Interviewer: The target is a bacterial DUF3892 domain-containing protein, with this sequence: MADRPVRQTGKDRDGDITSLADEGQRWSPIPKWRAIQDIENGSHTYYVPWLSGRTEIRVITTATGAKHLRTDRDATTRNNLEDLPNP

The starting nanobody, numbered sequentially along its chain, is: QVQLQESGGGLVQAGGSLKLSCTASGLTFSRDNMGWFRQIARKKREFVASISSSGGTTNYLDSVKGRFIISRDDAKNTLYLQMNSLKPEDTAVYYCAAESVTYSGNFWSLRHYWGQGTQVTVSS

Structure prediction before any mutation:
């Protein structure tokens, strides 16, 4: 079970994450569907390695059943991935 | 090219104070999160303090809370660490760090930059 730092992400036009990456690592890049599978089956964890600490990347399921990745910890903590400027 | 240069280290007695500075070039400093790390001999570099690009969020290692104050002056491209009530266990090489987020096409990219370090020695 590997704990994987994420330093790059791919995003689509809507700002949804499409891939996770850490340049130079053997596992990198990984598409969203594989990262979701890893998280849900407990094979790997993914996090953003900020200077001040880390934020976990987790799976969020919408009302329609669609799955997305985000760093939201709870309702009172800001999601660092969604707080970053979009292209 | 990115350069971070620390200064203000030295020898001080326990209970004393020092103020570290870090001057940055080759960065859009105002857009970067900044931090201080320290390395005690033969140990891993440890987080000390960070400050967001806006200046509105600071974080501290628990053992330095209330004693150390991080600040930034974006007009001077300079990061500071005011260190008060120094203890012998604060003896370390202190490193300035920058955390840059950039976008390339549809990708988000996180990059860290480091200074050369400045020695702080606290005598008992």
């Amino acid at each position: 079970m590997a704990d994987r730092p994420v330093r790059q992400t791919g995003k689509d036009r809507d700002g949804d994450i499409t891939s996770l990456a850490d340049e130079g690592q053997r596992w990198s890049p990984i598409p969203k569907w594989r990262a979701i599978q890893d998280i849900e089956n407990g094979s790997h964890t993914y996090y953003v390695p900020w200077l001040s600490g880390r934020t976990e990347i987790r799976v969020i399921t919408t009302a329609t059943g669609a799955k997305h990745l985000r760093t939201d910890r709870d309702a009172t903590t800001r999601n660092n991935l969604e707080d970053l400027p979009n292209p | 090219q990115v350069q971070l240069q620390e200064s203000g280290g030295g020898l001080v007695q326990a209970g004393g104070s020092l103020k570290l500075s870090c001057t940055a070039s080759g960065l859009t400093f105002s857009r970067d999160n900044m931090g201080w790390f320290r390395q005690i001999a033969r140990k891993k570099r440890e987080f000390v303090a960070s400050i967001s690009s806006s200046g509105g969020t600071t974080n501290y290692l628990d053992s330095v809370k209330g004693r150390f104050i991080i600040s930034r002056d974006d007009a001077k491209n300079t990061l500071y660490l005011q260190m008060n009530s120094l203890k012998p266990e604060d003896t370390a090489v202190y490193y300035c760090a920058a955390e840059s987020v950039t976008y390339s096409g549809n990708f988000w990219s996180l990059r860290h930059y480091w200074g050369q370090g400045t020695q702080v020695t606290v005598s008992s």

Designer: All structures and binding effects discussed here are computed rather than measured.

Interviewer: What does N33A/G35Y, in the binder's CDR1, do?

Designer: It is predicted to be beneficial, and both mutations enter the working design. G35 only grazes target L51, whereas Y35 rests against target L51 and S52. A33 gives up a faint touch on L51, and binder F47 and A97 lose their packing in this area. The tyrosine plausibly fills space that glycine leaves empty, though the two mutations are not tested apart.

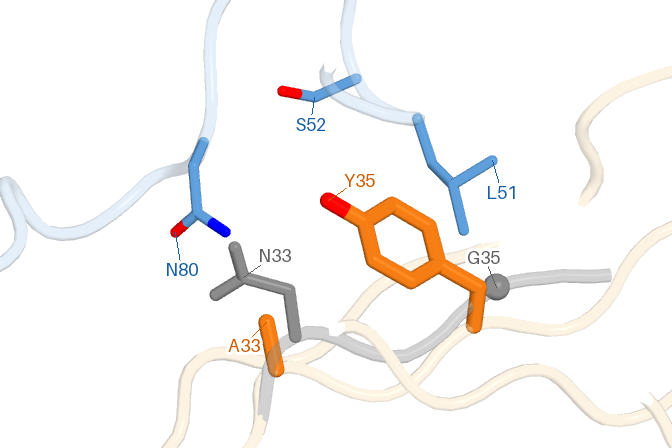
G35Y/N33A is shown beside target L51, S52 and N80, with old side chains gray, new ones orange and target residues blue. Each close-up shows one of several predicted models, with close polar atoms joined by dashes; the text follows the consensus of the predictions, so the two can differ.

Interviewer: How about W108S/L110D in CDR3?

Designer: The variant is far less likely to bind, by the model, and is dropped. W108 and L110 form backbone hydrogen bonds with target T9 and R7, respectively. W108 also lies against target T9, K11 and P87, and L110 against R7, P49 and W50. The variant cannot be placed reliably, which suggests that a small polar residue and a charged one cannot replace this hydrophobic bulk.

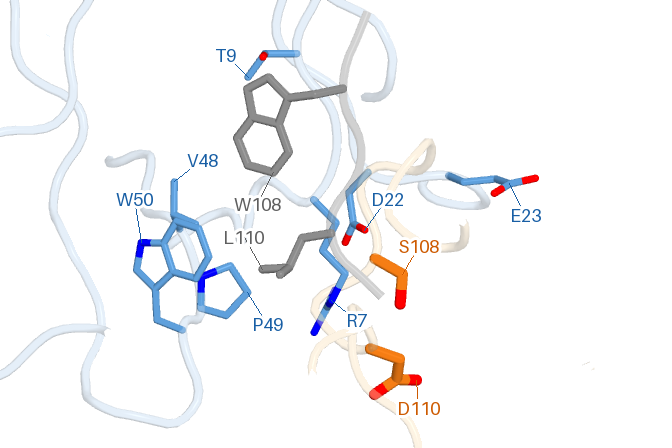
W108S/L110D is overlaid on the earlier design's pose, near target R7, T9, P49 and W50.

Interviewer: What comes of A33K/Y103F?

Designer: This step is predicted to be neutral, so the working design stays. In CDR1, lysine brushes target S52, where alanine has no stable contact. In CDR3, Y103 leans on target P85, while phenylalanine finds no lasting partner. Either both changes matter little or they offset each other.

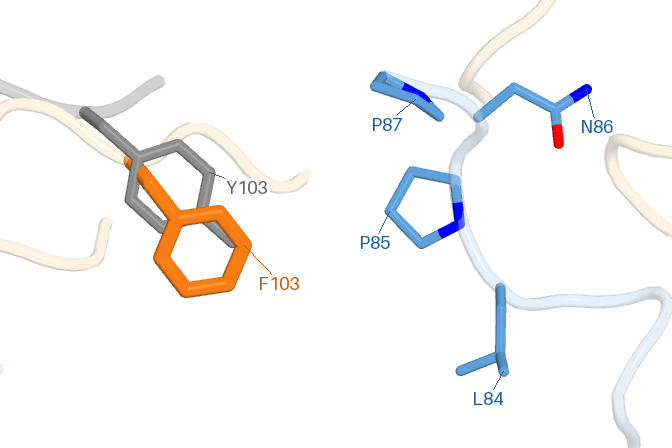
Y103F is shown with target L84, P85, N86 and P87.

Interviewer: And S50L/F107I?

Designer: By the model, that is far more likely to bind, and both mutations are carried forward. In CDR2, L50 just reaches target S52 and R78, where serine has no steady contact. In CDR3, I107 only skims the target strand Q8, T9 and G10 that F107 covers, and binder W108 stops packing against T9. These contacts do not explain so large a gain.

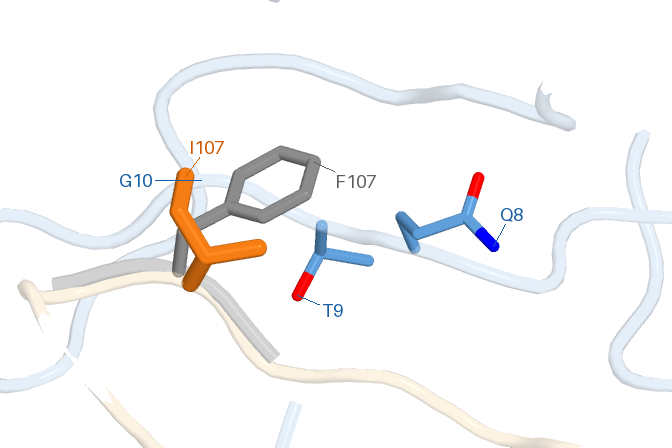
F107I is shown along target Q8, T9 and G10.

Interviewer: What happens with I107Y/H112Y, both in CDR3?

Designer: The pair is predicted to be strongly deleterious and is not kept. Y107 sits more fully on target Q8 and T9 than isoleucine does. Y112 retains the histidine's contact with target L51 and adds a hydrogen bond to the P49 backbone. Binder N106 and W108 gain packing too, so more contact need not mean a better prediction.

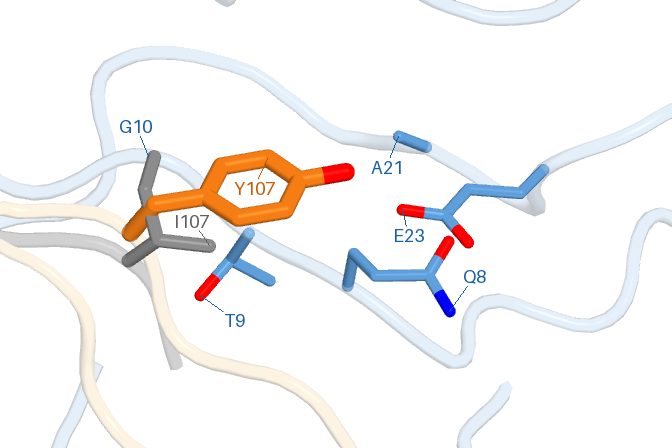
I107Y appears with target Q8, T9, G10, A21 and E23.

Interviewer: Where does S54N/L110Y lead?

Designer: To a design much less likely to bind, by the model, so it is set aside. In CDR2, N54 picks up a slight contact with target D83. Y110 preserves leucine's backbone bond to target R7 and its packing against R7, P49 and W50, and adds a hydrogen bond to the P49 backbone. The ring may fit less comfortably, but no lost contact accounts for the result.

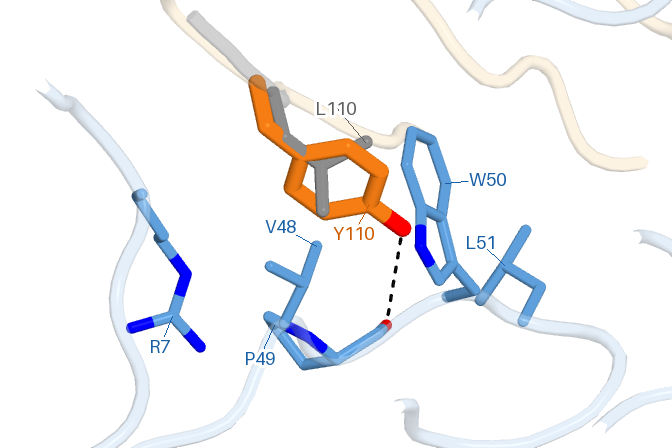
L110Y is shown among target R7, V48, P49, W50 and L51.

Interviewer: What about Y103G/W108F?

Designer: It is predicted to be highly deleterious, and neither mutation stays. In the working design Y103 lies against target K11, a contact glycine loses. F108 keeps the backbone bond to target T9 and contact with K11, but lacks the tryptophan's reach to R7, Q8, W50 and P85. The smaller ring probably covers too little surface, and glycine may also loosen CDR3.

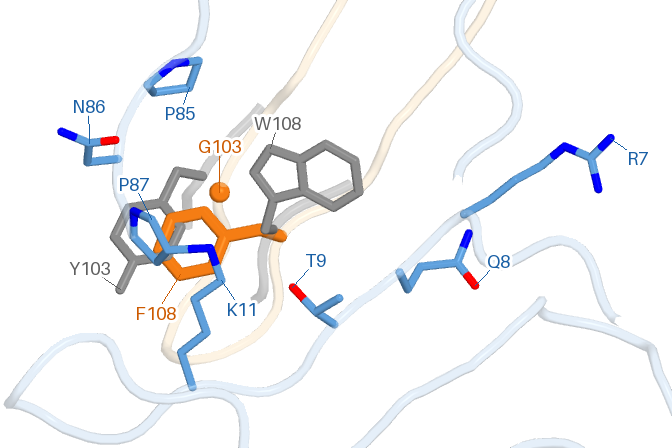
W108F/Y103G is shown near target R7, Q8, T9, K11 and P85.

Interviewer: How does A97L/E99S, at the start of CDR3, fare?

Designer: The model makes it far less likely to bind, and it is discarded. A97 lightly touches target L51, while E99 lies against W50 and L51 and hydrogen-bonds to the L51 backbone. No dependable pose emerges for the variant. Serine may be too short to make that bond, or leucine may crowd the site.

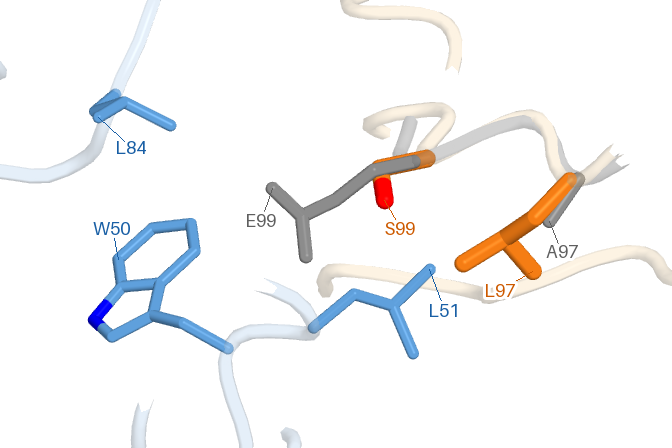
E99S/A97L is superimposed on the earlier design's pose, beside target W50, L51 and L84.

Interviewer: And E99D/W108Y?

Designer: That step is predicted to be strongly deleterious, leaving the working design unchanged. D99 retains the glutamate's contacts, and binder Y35 and H112 gain hydrogen bonds to the target. Y108, however, behaves like phenylalanine, holding target T9 and K11 while losing R7, Q8, W50 and P85. The repeated pattern points to a need for the larger indole ring, although neither step isolates it.

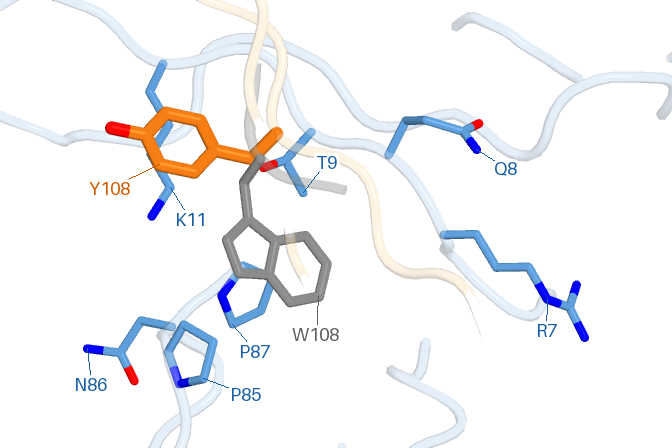
W108Y is drawn with target R7, Q8, T9, K11 and P85.

Interviewer: What is the effect of Y35K/I107S?

Designer: Binding becomes far less likely, by the model, so the pair is dropped. K35 still meets target L51 but trades packing against S52 for a hydrogen bond. S107 replaces isoleucine's light touch with hydrogen bonds to target T9 and contact with K11. The binder shifts, its N106 loses a backbone bond to target K11, and its W108 leaves target W50. The new polar contacts apparently fail to compensate.

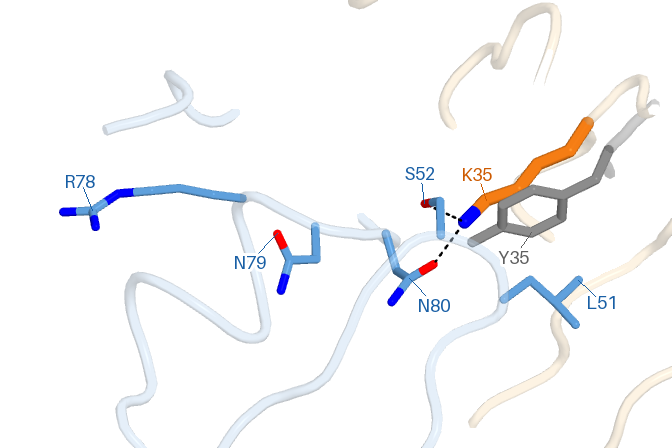
Y35K is shown beside target L51, S52, R78, N79 and N80.

Interviewer: What does Y103I/L110F give?

Designer: A strongly deleterious prediction, and it is not adopted. I103 loses the tyrosine's contact with target K11. F110 maintains everything leucine does and also reaches target V48. The cost could come from the loss at K11, from accommodating a ring at binder position 110, or from both.

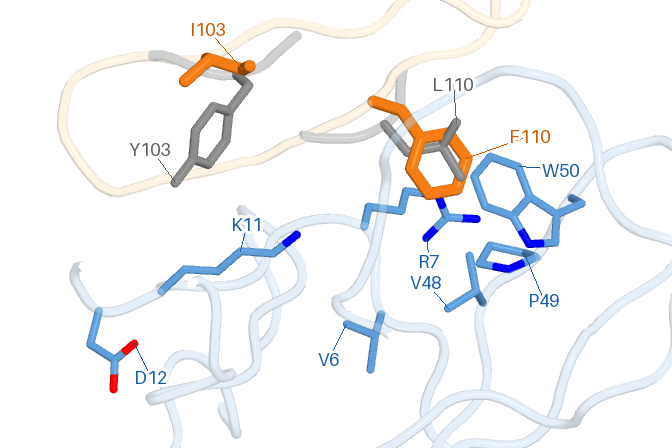
L110F/Y103I appears with target R7, K11, V48, P49 and W50.

Interviewer: How about A33D/L110I?

Designer: It is about as likely to bind as the working design, by the model, so nothing is replaced. Binder position 33 still has no stable partner. The pose moves, but I110 keeps the backbone bond to target R7 and packing with R7 and W50, exchanging P49 for V48. This patch seems to accept either branched aliphatic side chain.

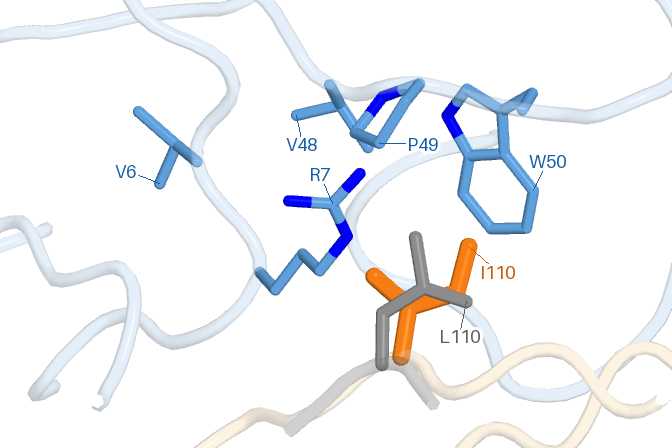
L110I is shown with target V6, R7, V48, P49 and W50.

Interviewer: What follows from N106Y/H112L in CDR3?

Designer: The pair is predicted to be highly deleterious and is left behind. Y106 keeps the backbone bond to target K11 and adds packing along K11, D12 and R13. L112 contacts target L51, as histidine does. The contacts offer no clear reason for the decline.

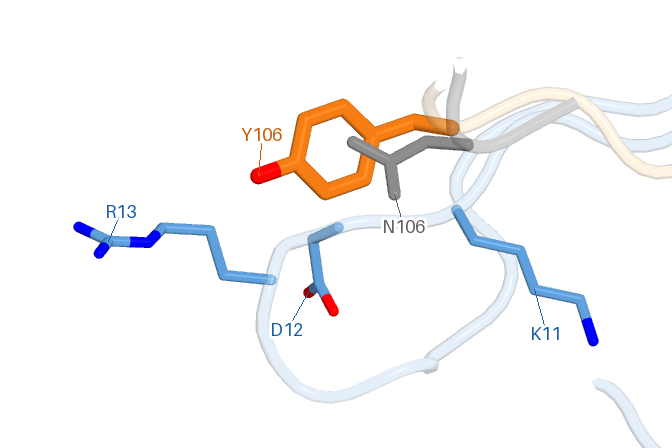
N106Y is shown next to target K11, D12 and R13.

Interviewer: And R31I/L110N?

Designer: By the model it is much less likely to bind, and the working design stands. Neither residue at CDR1 position 31 engages the target steadily. N110 preserves the backbone bond to target R7 and contact with W50, but packing against R7 and P49 disappears and the binder shifts. A polar amide is probably a poor substitute for leucine on this surface.

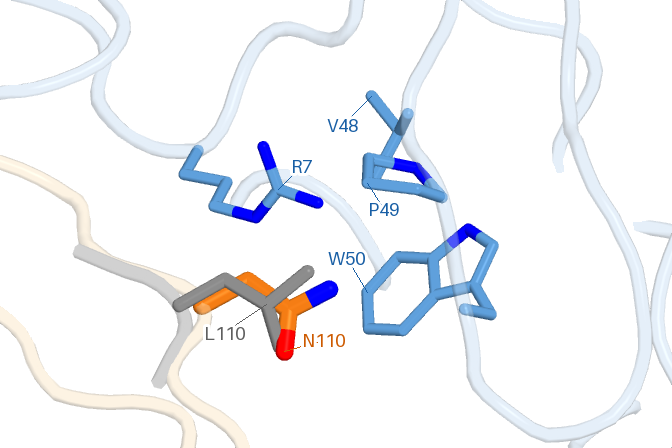
L110N is drawn beside target R7, V48, P49 and W50.

Interviewer: What if N106Y/L110F are combined?

Designer: The combination is predicted to be strongly deleterious and is not retained. Y106 again spreads over target K11, D12 and R13. F110 keeps its hold on target R7 and gains V48, but this time loses W50. Both mutations recur in poorly predicted designs, which makes each suspect without separating their effects.

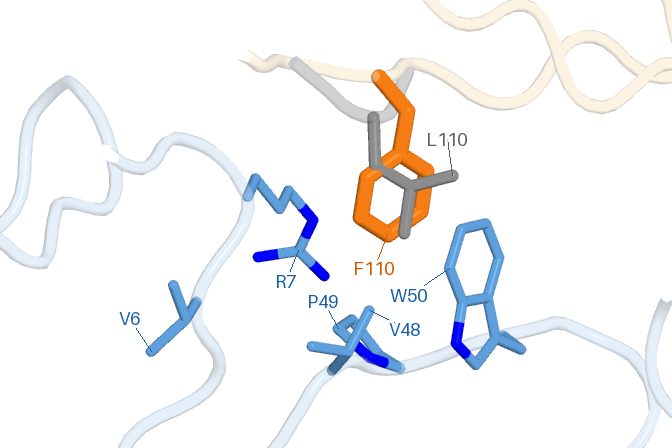
L110F is shown among target V6, R7, V48, P49 and W50.

Interviewer: How does L50S/V101F turn out?

Designer: It is less likely to bind, by the model, so L50 and V101 remain. Restoring serine removes the light contacts with target S52 and R78. In CDR3, F101 meets target W50 and P85 just as valine does, but the pose changes and binder W108 loses target Q8 and W50. The larger ring may displace the loop, and the reversion may undo some of the earlier gain.

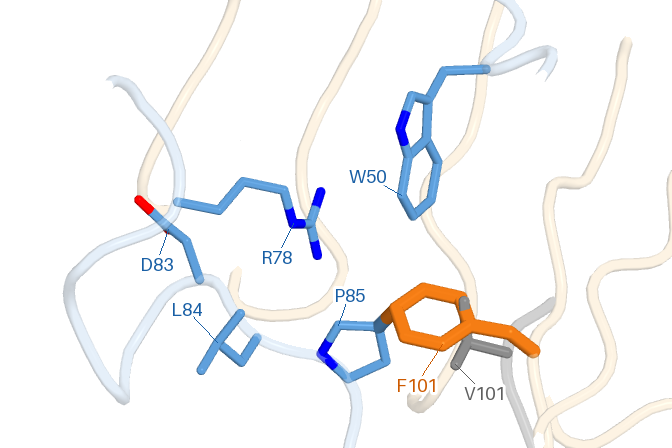
V101F appears with target W50, R78, D83, L84 and P85.

Interviewer: What about I107Y/R111S?

Designer: This step is predicted to be highly deleterious, and neither mutation is kept. Y107 again settles more fully on target Q8 and T9. Nearby in CDR3, S111 loses the arginine's faint contact with target E23, possibly a favorable charge pairing, and binder V101 comes off target P85. Either mutation could be responsible.

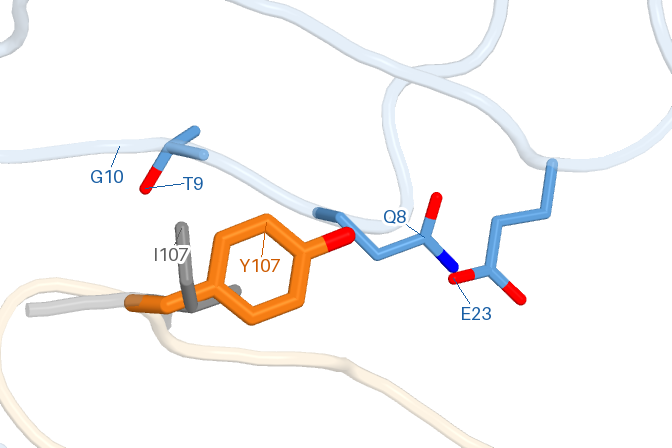
I107Y is shown near target Q8, T9, G10 and E23.

Interviewer: Which design is best overall?

Designer: The one carrying N33A/G35Y/S50L/F107I. By the model it is far more likely to bind than the starting nanobody, and its interface is predicted with confidence.

Its sequence is: QVQLQESGGGLVQAGGSLKLSCTASGLTFSRDAMYWFRQIARKKREFVALISSSGGTTNYLDSVKGRFIISRDDAKNTLYLQMNSLKPEDTAVYYCAAESVTYSGNIWSLRHYWGQGTQVTVSS

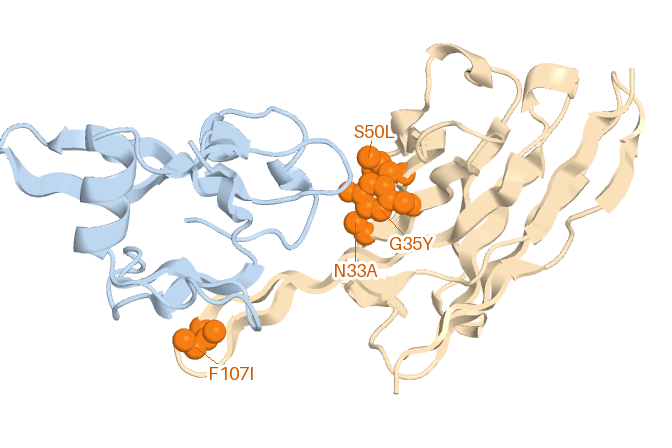
The whole final complex is shown with the target pale blue, the binder pale orange and side chains that differ from the start as orange spheres.

Interviewer: So what does this target want from a binder?

Designer: The predictions favor a CDR3 whose N106, W108 and L110 pair backbone to backbone with target K11, T9 and R7. Those bonds survive in several poor variants, so side chains appear to matter too. Position 108 favors tryptophan, which spans from that strand to target W50 and P85, and position 110 favors leucine or isoleucine.

They also favor surrounding target L51 with binder Y35, F37, E99, H112 and W114, with E99 bonding to its backbone. At the edges, the best design has a compact V101 against target W50 and P85, Y103 against K11, and lightly touching aliphatic residues at binder positions 50 and 107. Position 33 seems to tolerate either charge.

Since the mutations come in pairs, what to avoid is an inference: smaller residues at 108, aromatic or polar ones at 110, aromatics at 107 and tyrosine at 106. On this target, extra bulk or hydrogen bonds often accompany weaker predicted binding.